# Reading a nanobody interface on a PrcB family protein, one substitution at a time

The patch of target covered by this nanobody mixes two characters. One side is acidic and polar; the other is a nonpolar strip of isoleucine and methionine, with exposed tyrosines nearby. The target is a protease complex subunit PrcB family protein from Flavobacterium, and the sequence shown may be one domain of it.

Nothing described here was made or tested in a laboratory: the structures and the effects on binding are all computed predictions.

Target sequence: MKQIITILSILLLLTSCSNDEQEETAVTFSVIAQDDQFNGDYNNPKINLVINNEAEWNTLKEKMSSYSVSTLKETEIDFTKYQIIAVFDEIRMSSGYSIEVTKVAENEHNRFVQIENFNPGGLSSIITQPFQIIKVSRSAKTVVFQQ

Starting nanobody sequence: QVQLVESGGGLVQAGDSLRLSCAASGRTFSDYAMGWFRQALGKEREFVAVIFSSSGSTYYTDSVKGRFTISRDNAKNTVYLQMNSLKPEDTAVYYCARFDEPDERGRYRLDTGPYWGQGTQVTVSS

In silico complex, binder last:
Amino acid sequence: MKQIITILSILLLLTSCSNDEQEETAVTFSVIAQDDQFNGDYNNPKINLVINNEAEWNTLKEKMSSYSVSTLKETEIDFTKYQIIAVFDEIRMSSGYSIEVTKVAENEHNRFVQIENFNPGGLSSIITQPFQIIKVSRSAKTVVFQQ
Amino acid sequence: QVQLVESGGGLVQAGDSLRLSCAASGRTFSDYAMGWFRQALGKEREFVAVIFSSSGSTYYTDSVKGRFTISRDNAKNTVYLQMNSLKPEDTAVYYCARFDEPDERGRYRLDTGPYWGQGTQVTVSS
Repeated sequence: MKQIITILSILLLLTSCSNDEQEETAVTFSVIAQDDQFNGDYNNPKINLVINNEAEWNTLKEKMSSYSVSTLKETEIDFTKYQIIAVFDEIRMSSGYSIEVTKVAENEHNRFVQIENFNPGGLSSIITQPFQIIKVSRSAKTVVFQQ
Repeated sequence: QVQLVESGGGLVQAGDSLRLSCAASGRTFSDYAMGWFRQALGKEREFVAVIFSSSGSTYYTDSVKGRFTISRDNAKNTVYLQMNSLKPEDTAVYYCARFDEPDERGRYRLDTGPYWGQGTQVTVSS
């Protein structure tokens, strides 16, 4: 009787060593642009970007039309404190599509950026390219996009 | 007022190539984005390709990417669709289209224009 109980106690200890705690910590972010018209040239690819300095930021802004620049809530970014993440959908043949970052989280090594595409059913047949630009705290972690 | 006249359609076998042409009348052809749409029997008209006026950038529906090429010759007021590796699924009436001017955001509307030609039949047999 006692020996059976002792063996079960050892087995419980062995099974409890398998802990799964790669827990992610949520990261707050702010949206600085979200629209469906990026430029009038329609030459921007479907891509996800991490922007860590002013030169990269200026390069992105130079691709934007005057309209899309006007949608920026912030045009000057302190890259000692922040990084920018920009996500671009493919070209769409209707309104009603959007793309957005729904979650940013990180562990010790990685920052995870969850991207979702939405189509609530647009009424207008127009050529669009949905995009979103967010500002988040500066990080040296590897950014991993999840879509 | 613009008139669009398509030509170059016909009956071909799967794997063949065709080149469609669209002659546009009217002034300022070079100012407008131009495109191709198609309509298969019993289906809605669908977008095929567009060439934008300012950049000359092109965009294609997924089912034709890598097989079809849109181009334009502004001196001749003509837009082309080179169709390679044709499939039976490409069988349709092909319409040339001139887009209206973009809206204040730079977006091109598909529902209140473009202006359409009469179409040219393309039939691809297996």

Residues are numbered sequentially along each chain, not by an antibody numbering scheme. In the starting model, the binder's CDR3 did much of the work. Arg107 formed a salt bridge with target Asp36, Tyr108 lay against target Tyr42 and Ile127, and Leu110 sat among target Met93, Ser125 and Ile127. From CDR2, Phe52 covered target Tyr42 and Ile127, while Ser55 and Ser57 hydrogen-bonded to the backbone of target Asp41. Each variant below is compared with the reference, meaning the best design so far.

1. The first variant combined R109S and P114L, both in CDR3. Arg109 had rested against target Ile126; Pro114 had no steady contact with the target. Binding after the two substitutions was predicted to be improved, tentatively, and both were carried forward into a new reference. Ser109 only grazed target Ser125 and Ile126, and Leu114 still touched nothing steadily. Contact was lost rather than gained, so the contacts do not explain the improvement, nor can it be assigned to either substitution.

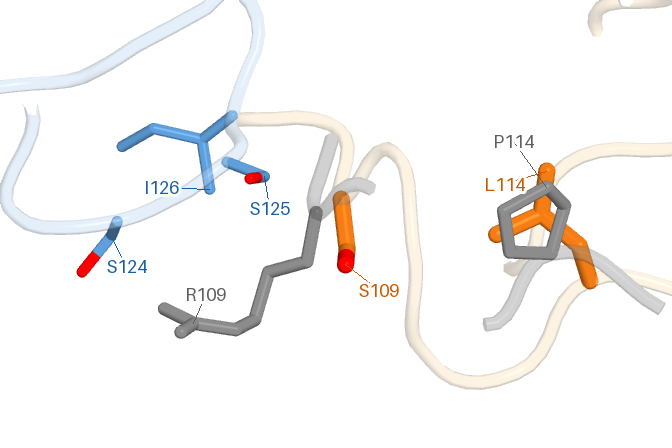
Close-up of R109S and P114L near target Ser124, Ser125 and Ile126, with the old side chains gray, the new ones orange and the target's residues blue. The close-ups each come from a single predicted structure, whose polar contacts are dashed; a bond that most other predictions lack is treated as absent in the text.

2. Next came G106K with Y108G, again in CDR3. The backbone of Gly106 had hydrogen-bonded to target Gln37 and Tyr42. Tyr108 had lain against target Tyr42 and Ile127, and its backbone paired with that of Ile127. With both substitutions made, binding was likely to be far poorer, so the reference stood. The model could not place either new residue reliably, so no replacement contacts can be read from it. A likely factor is that glycine at 108 has no aromatic side chain to offer Tyr42.

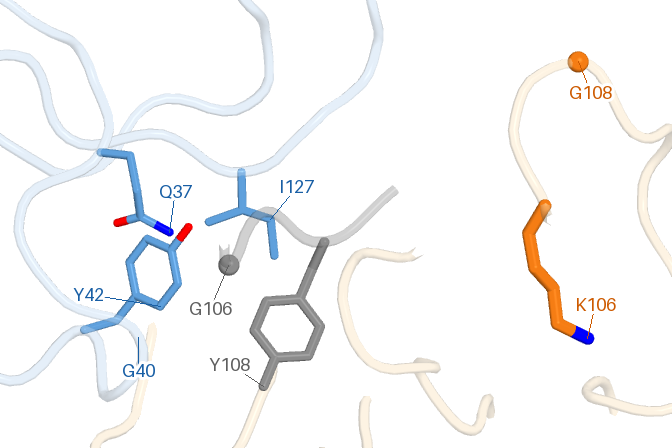
Close-up of G106K and Y108G, laid onto the earlier design's pose, with target Gln37, Gly40, Tyr42 and Ile127.

3. S109L returned to a position already changed, where Ser109 lightly touched target Ser125 and Ile126. Judged against the reference, this single substitution was predicted to confer strongly diminished binding, and it was dropped. Yet Leu109 did rest against Ile126, and Arg105 gained a salt bridge with target Asp36. The backbone bond from Gly106 to target Gln37 disappeared. That is a modest loss beside the gains, and the contacts do not account for so large a drop.

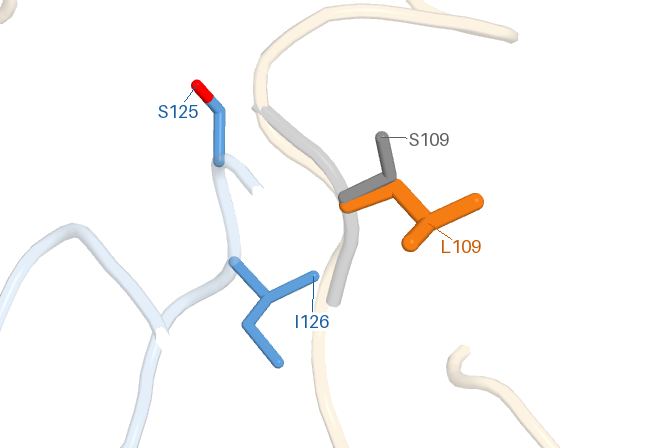
Close-up of S109L beside target Ser125 and Ile126.

4. V50Q moved to CDR2, where Val50 made slight contact with target Ile127. According to the structural model, the substitution greatly decreased binding to the target, and Val50 was kept. Gln50 still brushed Ile127, but neighboring Phe52 lost its contact with that isoleucine and shifted toward target Asp41. Ser54 also lost its hydrogen bond to Asp41. The probable reason is polarity: an amide is a poor match for a nonpolar isoleucine.

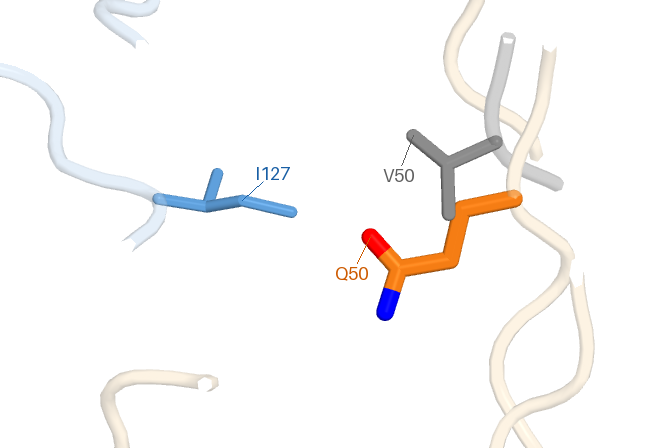
Close-up of V50Q beside target Ile127.

5. G106Q and D111N were made together in CDR3. Gly106 had its backbone hydrogen bonds to target Gln37 and Tyr42, and Asp111 lightly touched target Ser125. The pair likely made the nanobody a much looser binder than the reference, and neither substitution was kept. Gln106 lay against Gln37 and kept the backbone bond to Tyr42, but lost the one to Gln37. Asn111 touched Ser125 as lightly as before. The added bulk at 106 may have been unwelcome, though the pairing leaves this unproven.

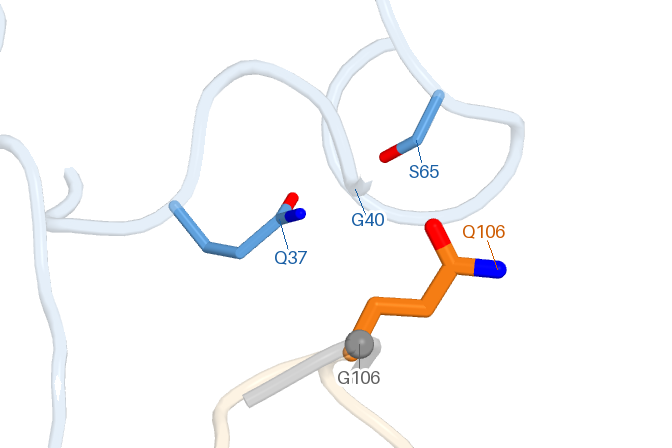
Close-up of G106Q with target Gln37, Gly40 and Ser65.

6. D100G and R105K also fell in CDR3. Asp100 had no steady target contact, whereas Arg105 lay against target Tyr67 and hydrogen-bonded through its backbone to target Gln37. A nanobody edited this way was predicted to bind the target more strongly, and both substitutions joined the reference. Lys105 formed a salt bridge with target Asp35 and rested against Gln37 and Tyr67, while Gly100 remained without steady contact. The new charge pairing may have helped, but the share owed to D100G is unknown.

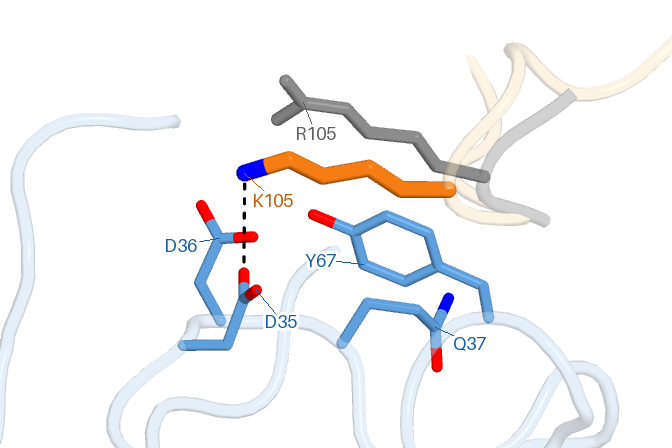
Close-up of R105K with target Asp35, Asp36, Gln37 and Tyr67.

7. G106A was paired with R107N. Gly106 had a backbone hydrogen bond to target Gln37; Arg107 had its salt bridge with target Asp36 and also lay against target Gln37 and Ile126. Binding after these substitutions was predicted to be greatly reduced, tentatively, and the reference was unchanged. Ala106 preserved its backbone bond, while Asn107 managed only a hydrogen bond to Gln37. Asparagine is neutral and cannot replace the salt bridge, which probably contributed to the loss.

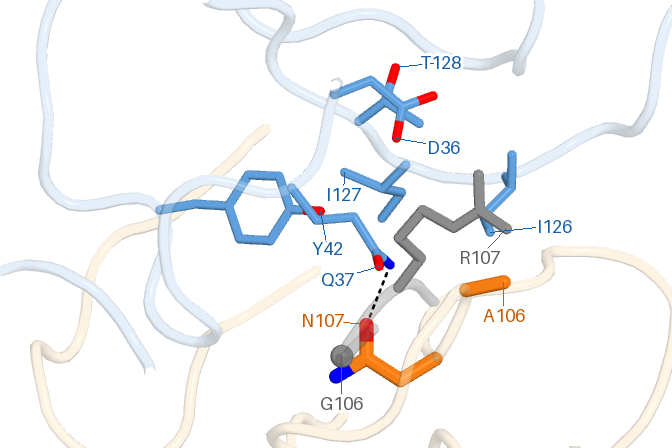
Close-up of G106A and R107N with target Asp36, Gln37, Tyr42, Ile126, Ile127 and Thr128.

8. A33V was a single substitution in CDR1, at a residue with no steady target contact. With it in place, binding was likely to be better, and Val33 was carried forward. It did not touch the target either, but Val50 in CDR2 now rested more firmly against target Ile127. The effect therefore appears to be indirect, perhaps because the larger nonpolar side chain supports its surroundings within the nanobody.

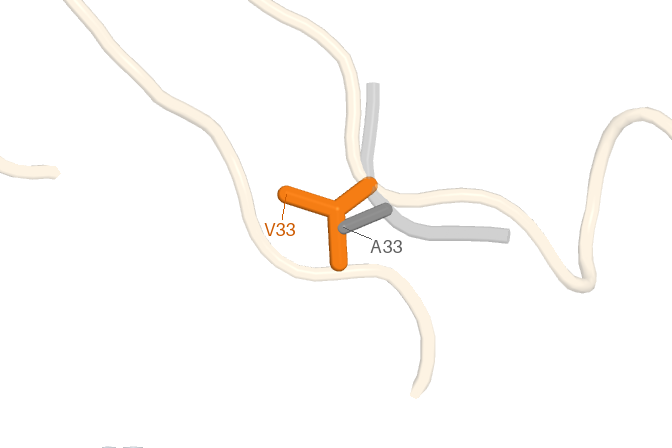
Close-up of A33V, with no target residue close enough to be drawn.

9. K105R and Y108W came together in CDR3. In the reference, Lys105 lay against target Tyr67, and Tyr108 against target Tyr42, with its backbone paired to Ile127. Judged against the reference, the two substitutions were predicted to confer diminished binding, and Lys105 and Tyr108 stayed. Arg105 gained a salt bridge with target Asp35 and a hydrogen bond to Tyr67, and Trp108 covered both Tyr42 and Ile127. Only the Gly106 backbone bond to Tyr42 was lost, so the contacts give no clear explanation.

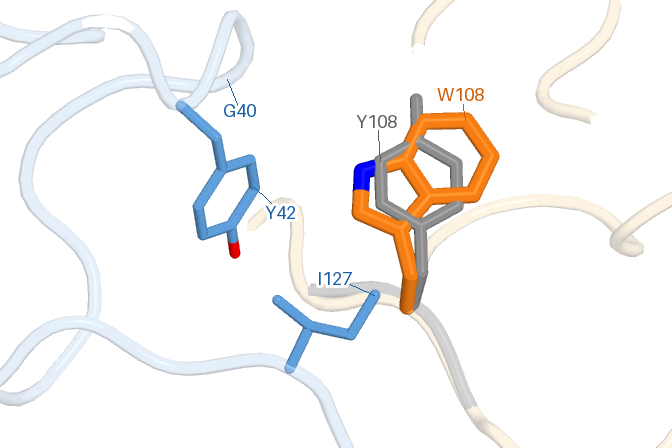
Close-up of Y108W with target Gly40, Tyr42 and Ile127.

10. F52N and L110Q altered CDR2 and CDR3 at once. Phe52 had covered target Tyr42 and Ile127. Leu110 had sat against target Met93, Ser125, Ile126 and Ile127, with its backbone paired to Ser125. According to the structural model, the two together greatly decreased binding to the target, and neither was retained. Asn52 hydrogen-bonded to the backbone of target Gly40 but lost Ile127; Gln110 bonded to the backbone of Met93 but lost Ile126. Polar side chains in place of two nonpolar ones probably suited this strip badly.

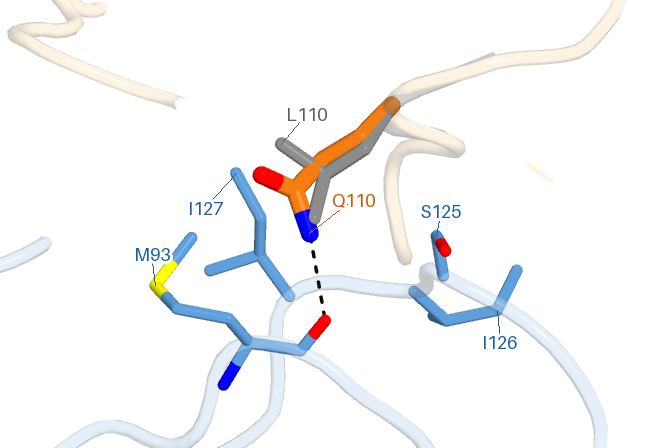
Close-up of L110Q with target Met93, Ser125, Ile126 and Ile127.

11. S55T was combined with L110F. Ser55 had hydrogen-bonded to the backbone of target Asp41 and also touched Asn43; Leu110 had the nonpolar contacts just described. The pair likely made the nanobody a much looser binder than the reference, which was left as it was. Thr55 still touched Asp41 but lost the hydrogen bond and Asn43. Phe110 kept its backbone pairing but lost Ile127, which Val50 and Phe99 also stopped touching. Phenylalanine's greater size may have disturbed this nonpolar cluster.

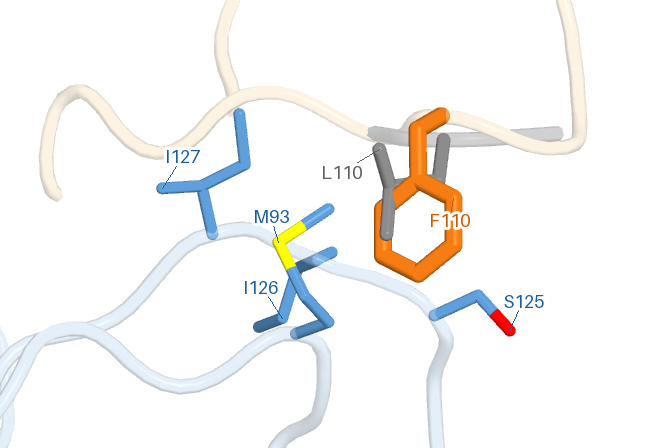
Close-up of L110F, from the variant with S55T, with target Met93, Ser125, Ile126 and Ile127.

12. E104P changed a CDR3 residue that only skimmed target Tyr67. A nanobody edited this way was predicted to bind the target about as strongly as before, and the substitution was not carried forward. Pro104 had no steady target contact, while Tyr59 gained contact with target Tyr42. Since Glu104 contributed so little, its replacement plausibly cost little.

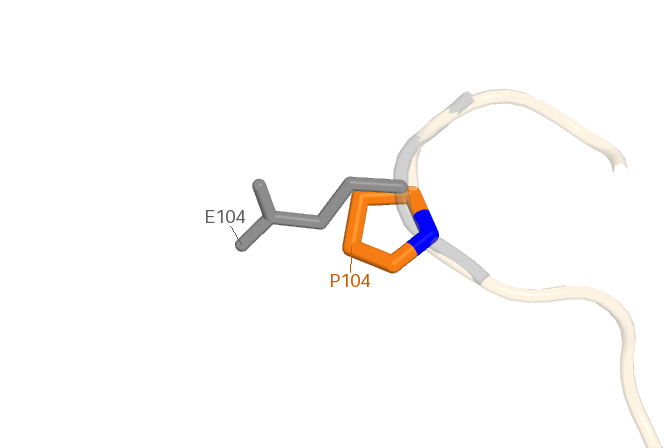
Close-up of E104P, with no target residue close enough to be drawn.

13. R107N was tried again, this time with L110F. Arg107 had its salt bridge with target Asp36 and contacts with Gln37 and Ile126; Leu110 sat in its nonpolar cluster. Binding after the two substitutions was predicted to be greatly reduced, tentatively, and both were discarded. Asn107 touched only Ile126. Phe110 held Met93, Ser125 and Ile127 but lost Ile126, and Phe99 lost Ile127. Loss of the charge pairing at 107 probably mattered, though Phe110 could also have contributed.

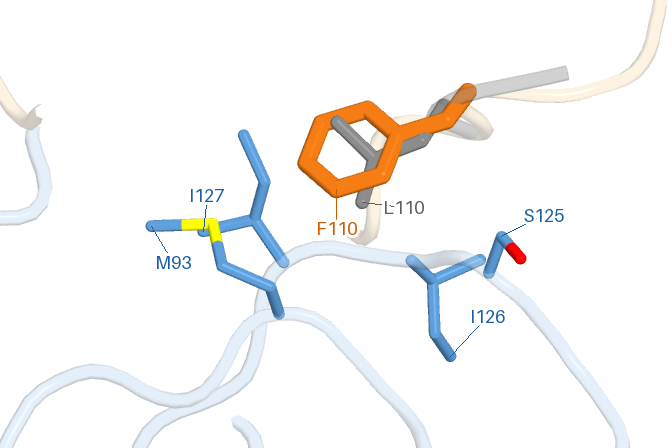
Close-up of L110F, from the variant with R107N, with target Met93, Ser125, Ile126 and Ile127.

14. F52Q and Y108S replaced two aromatic residues: Phe52, against target Tyr42 and Ile127, and Tyr108, against Tyr42. With both made, binding was likely to be far poorer, and the aromatics were kept. Gln52 hydrogen-bonded to the backbone of target Gly40 and still touched Tyr42, but not Ile127. Ser108 retained only the backbone pairing with Ile127. The loss of aromatic surface is a reasonable explanation, shared between the two positions.

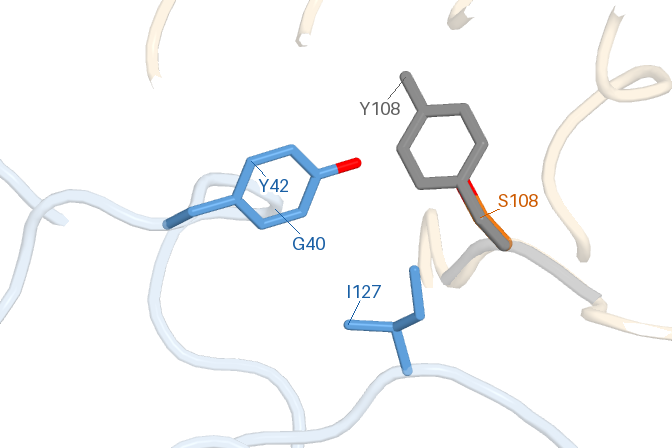
Close-up of Y108S with target Gly40, Tyr42 and Ile127.

15. S54I and Y108M spanned CDR2 and CDR3. Ser54 only glanced against target Asp41, while Tyr108 had its usual place against Tyr42. Judged against the reference, the two were predicted to confer diminished binding, and neither was adopted. Ile54 touched Asp41 no more than serine had. Met108 kept the backbone pairing with Ile127 but lost Tyr42, perhaps because it lacks an aromatic ring.

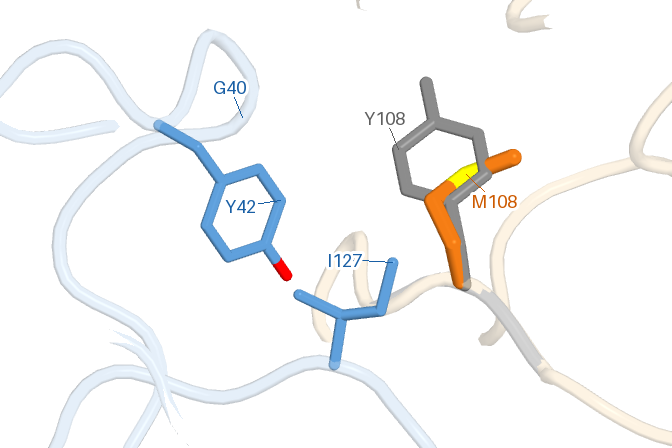
Close-up of Y108M with target Gly40, Tyr42 and Ile127.

16. S55K and G106D put opposite charges into two loops. Ser55 had hydrogen-bonded to the backbone of target Asp41, and the backbone of Gly106 to Tyr42. According to the structural model, the pair greatly decreased binding to the target, so the reference was retained. Lys55 gained a salt bridge with Asp41, and the backbone of Asp106 bonded to both Gln37 and Tyr42. These contacts look favorable and do not explain the result, although a negative charge at 106 may sit poorly near the target's aspartates.

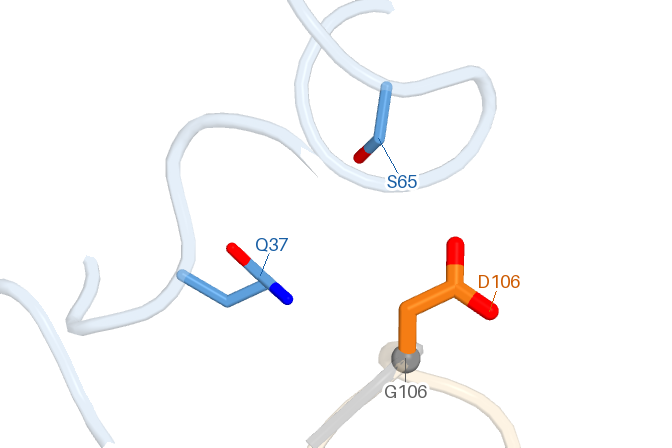
Close-up of G106D with target Gln37 and Ser65.

The best design overall was therefore the reference set by the eighth variant, which carries A33V, D100G, R105K, R109S and P114L. It is predicted to bind far better than the starting nanobody.

Final nanobody sequence: QVQLVESGGGLVQAGDSLRLSCAASGRTFSDYVMGWFRQALGKEREFVAVIFSSSGSTYYTDSVKGRFTISRDNAKNTVYLQMNSLKPEDTAVYYCARFGEPDEKGRYSLDTGLYWGQGTQVTVSS

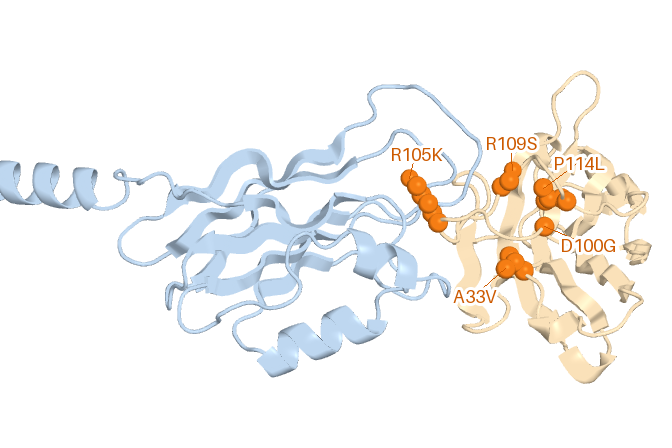
The whole final complex, with the target pale blue, the nanobody pale orange and the side chains that differ from the start shown as orange spheres.

What does this target want from a binder? For the nonpolar strip around target Met93, Ile126 and Ile127, the predictions favor leucine at 110, valine at 50 and phenylalanine at 52. Glutamine at 50 was costly on its own; the polar substitutions at 52 and both replacements at 110 were costly only in combination with others. At 108, tyrosine against target Tyr42 outperformed every alternative, including tryptophan, but those changes were never tested alone either.

On the acidic side, the predictions favor arginine at 107, facing target Asp36, and a positive residue at 105, with lysine in the best design. Glycine at 106 is the cautious choice, since every variant that replaced it fared far worse, always alongside another change. Serine at 55 likewise looks worth keeping.

Contact alone is an unreliable guide. Leucine at 109 gained contact with Ile126 yet was predicted to bind far worse than serine, while valine at 33 helped without touching the target. The predictions favor keeping the nonpolar core and the charge pairing, avoiding side chains at 106 and leucine at 109, and looking for gains in residues just outside the interface.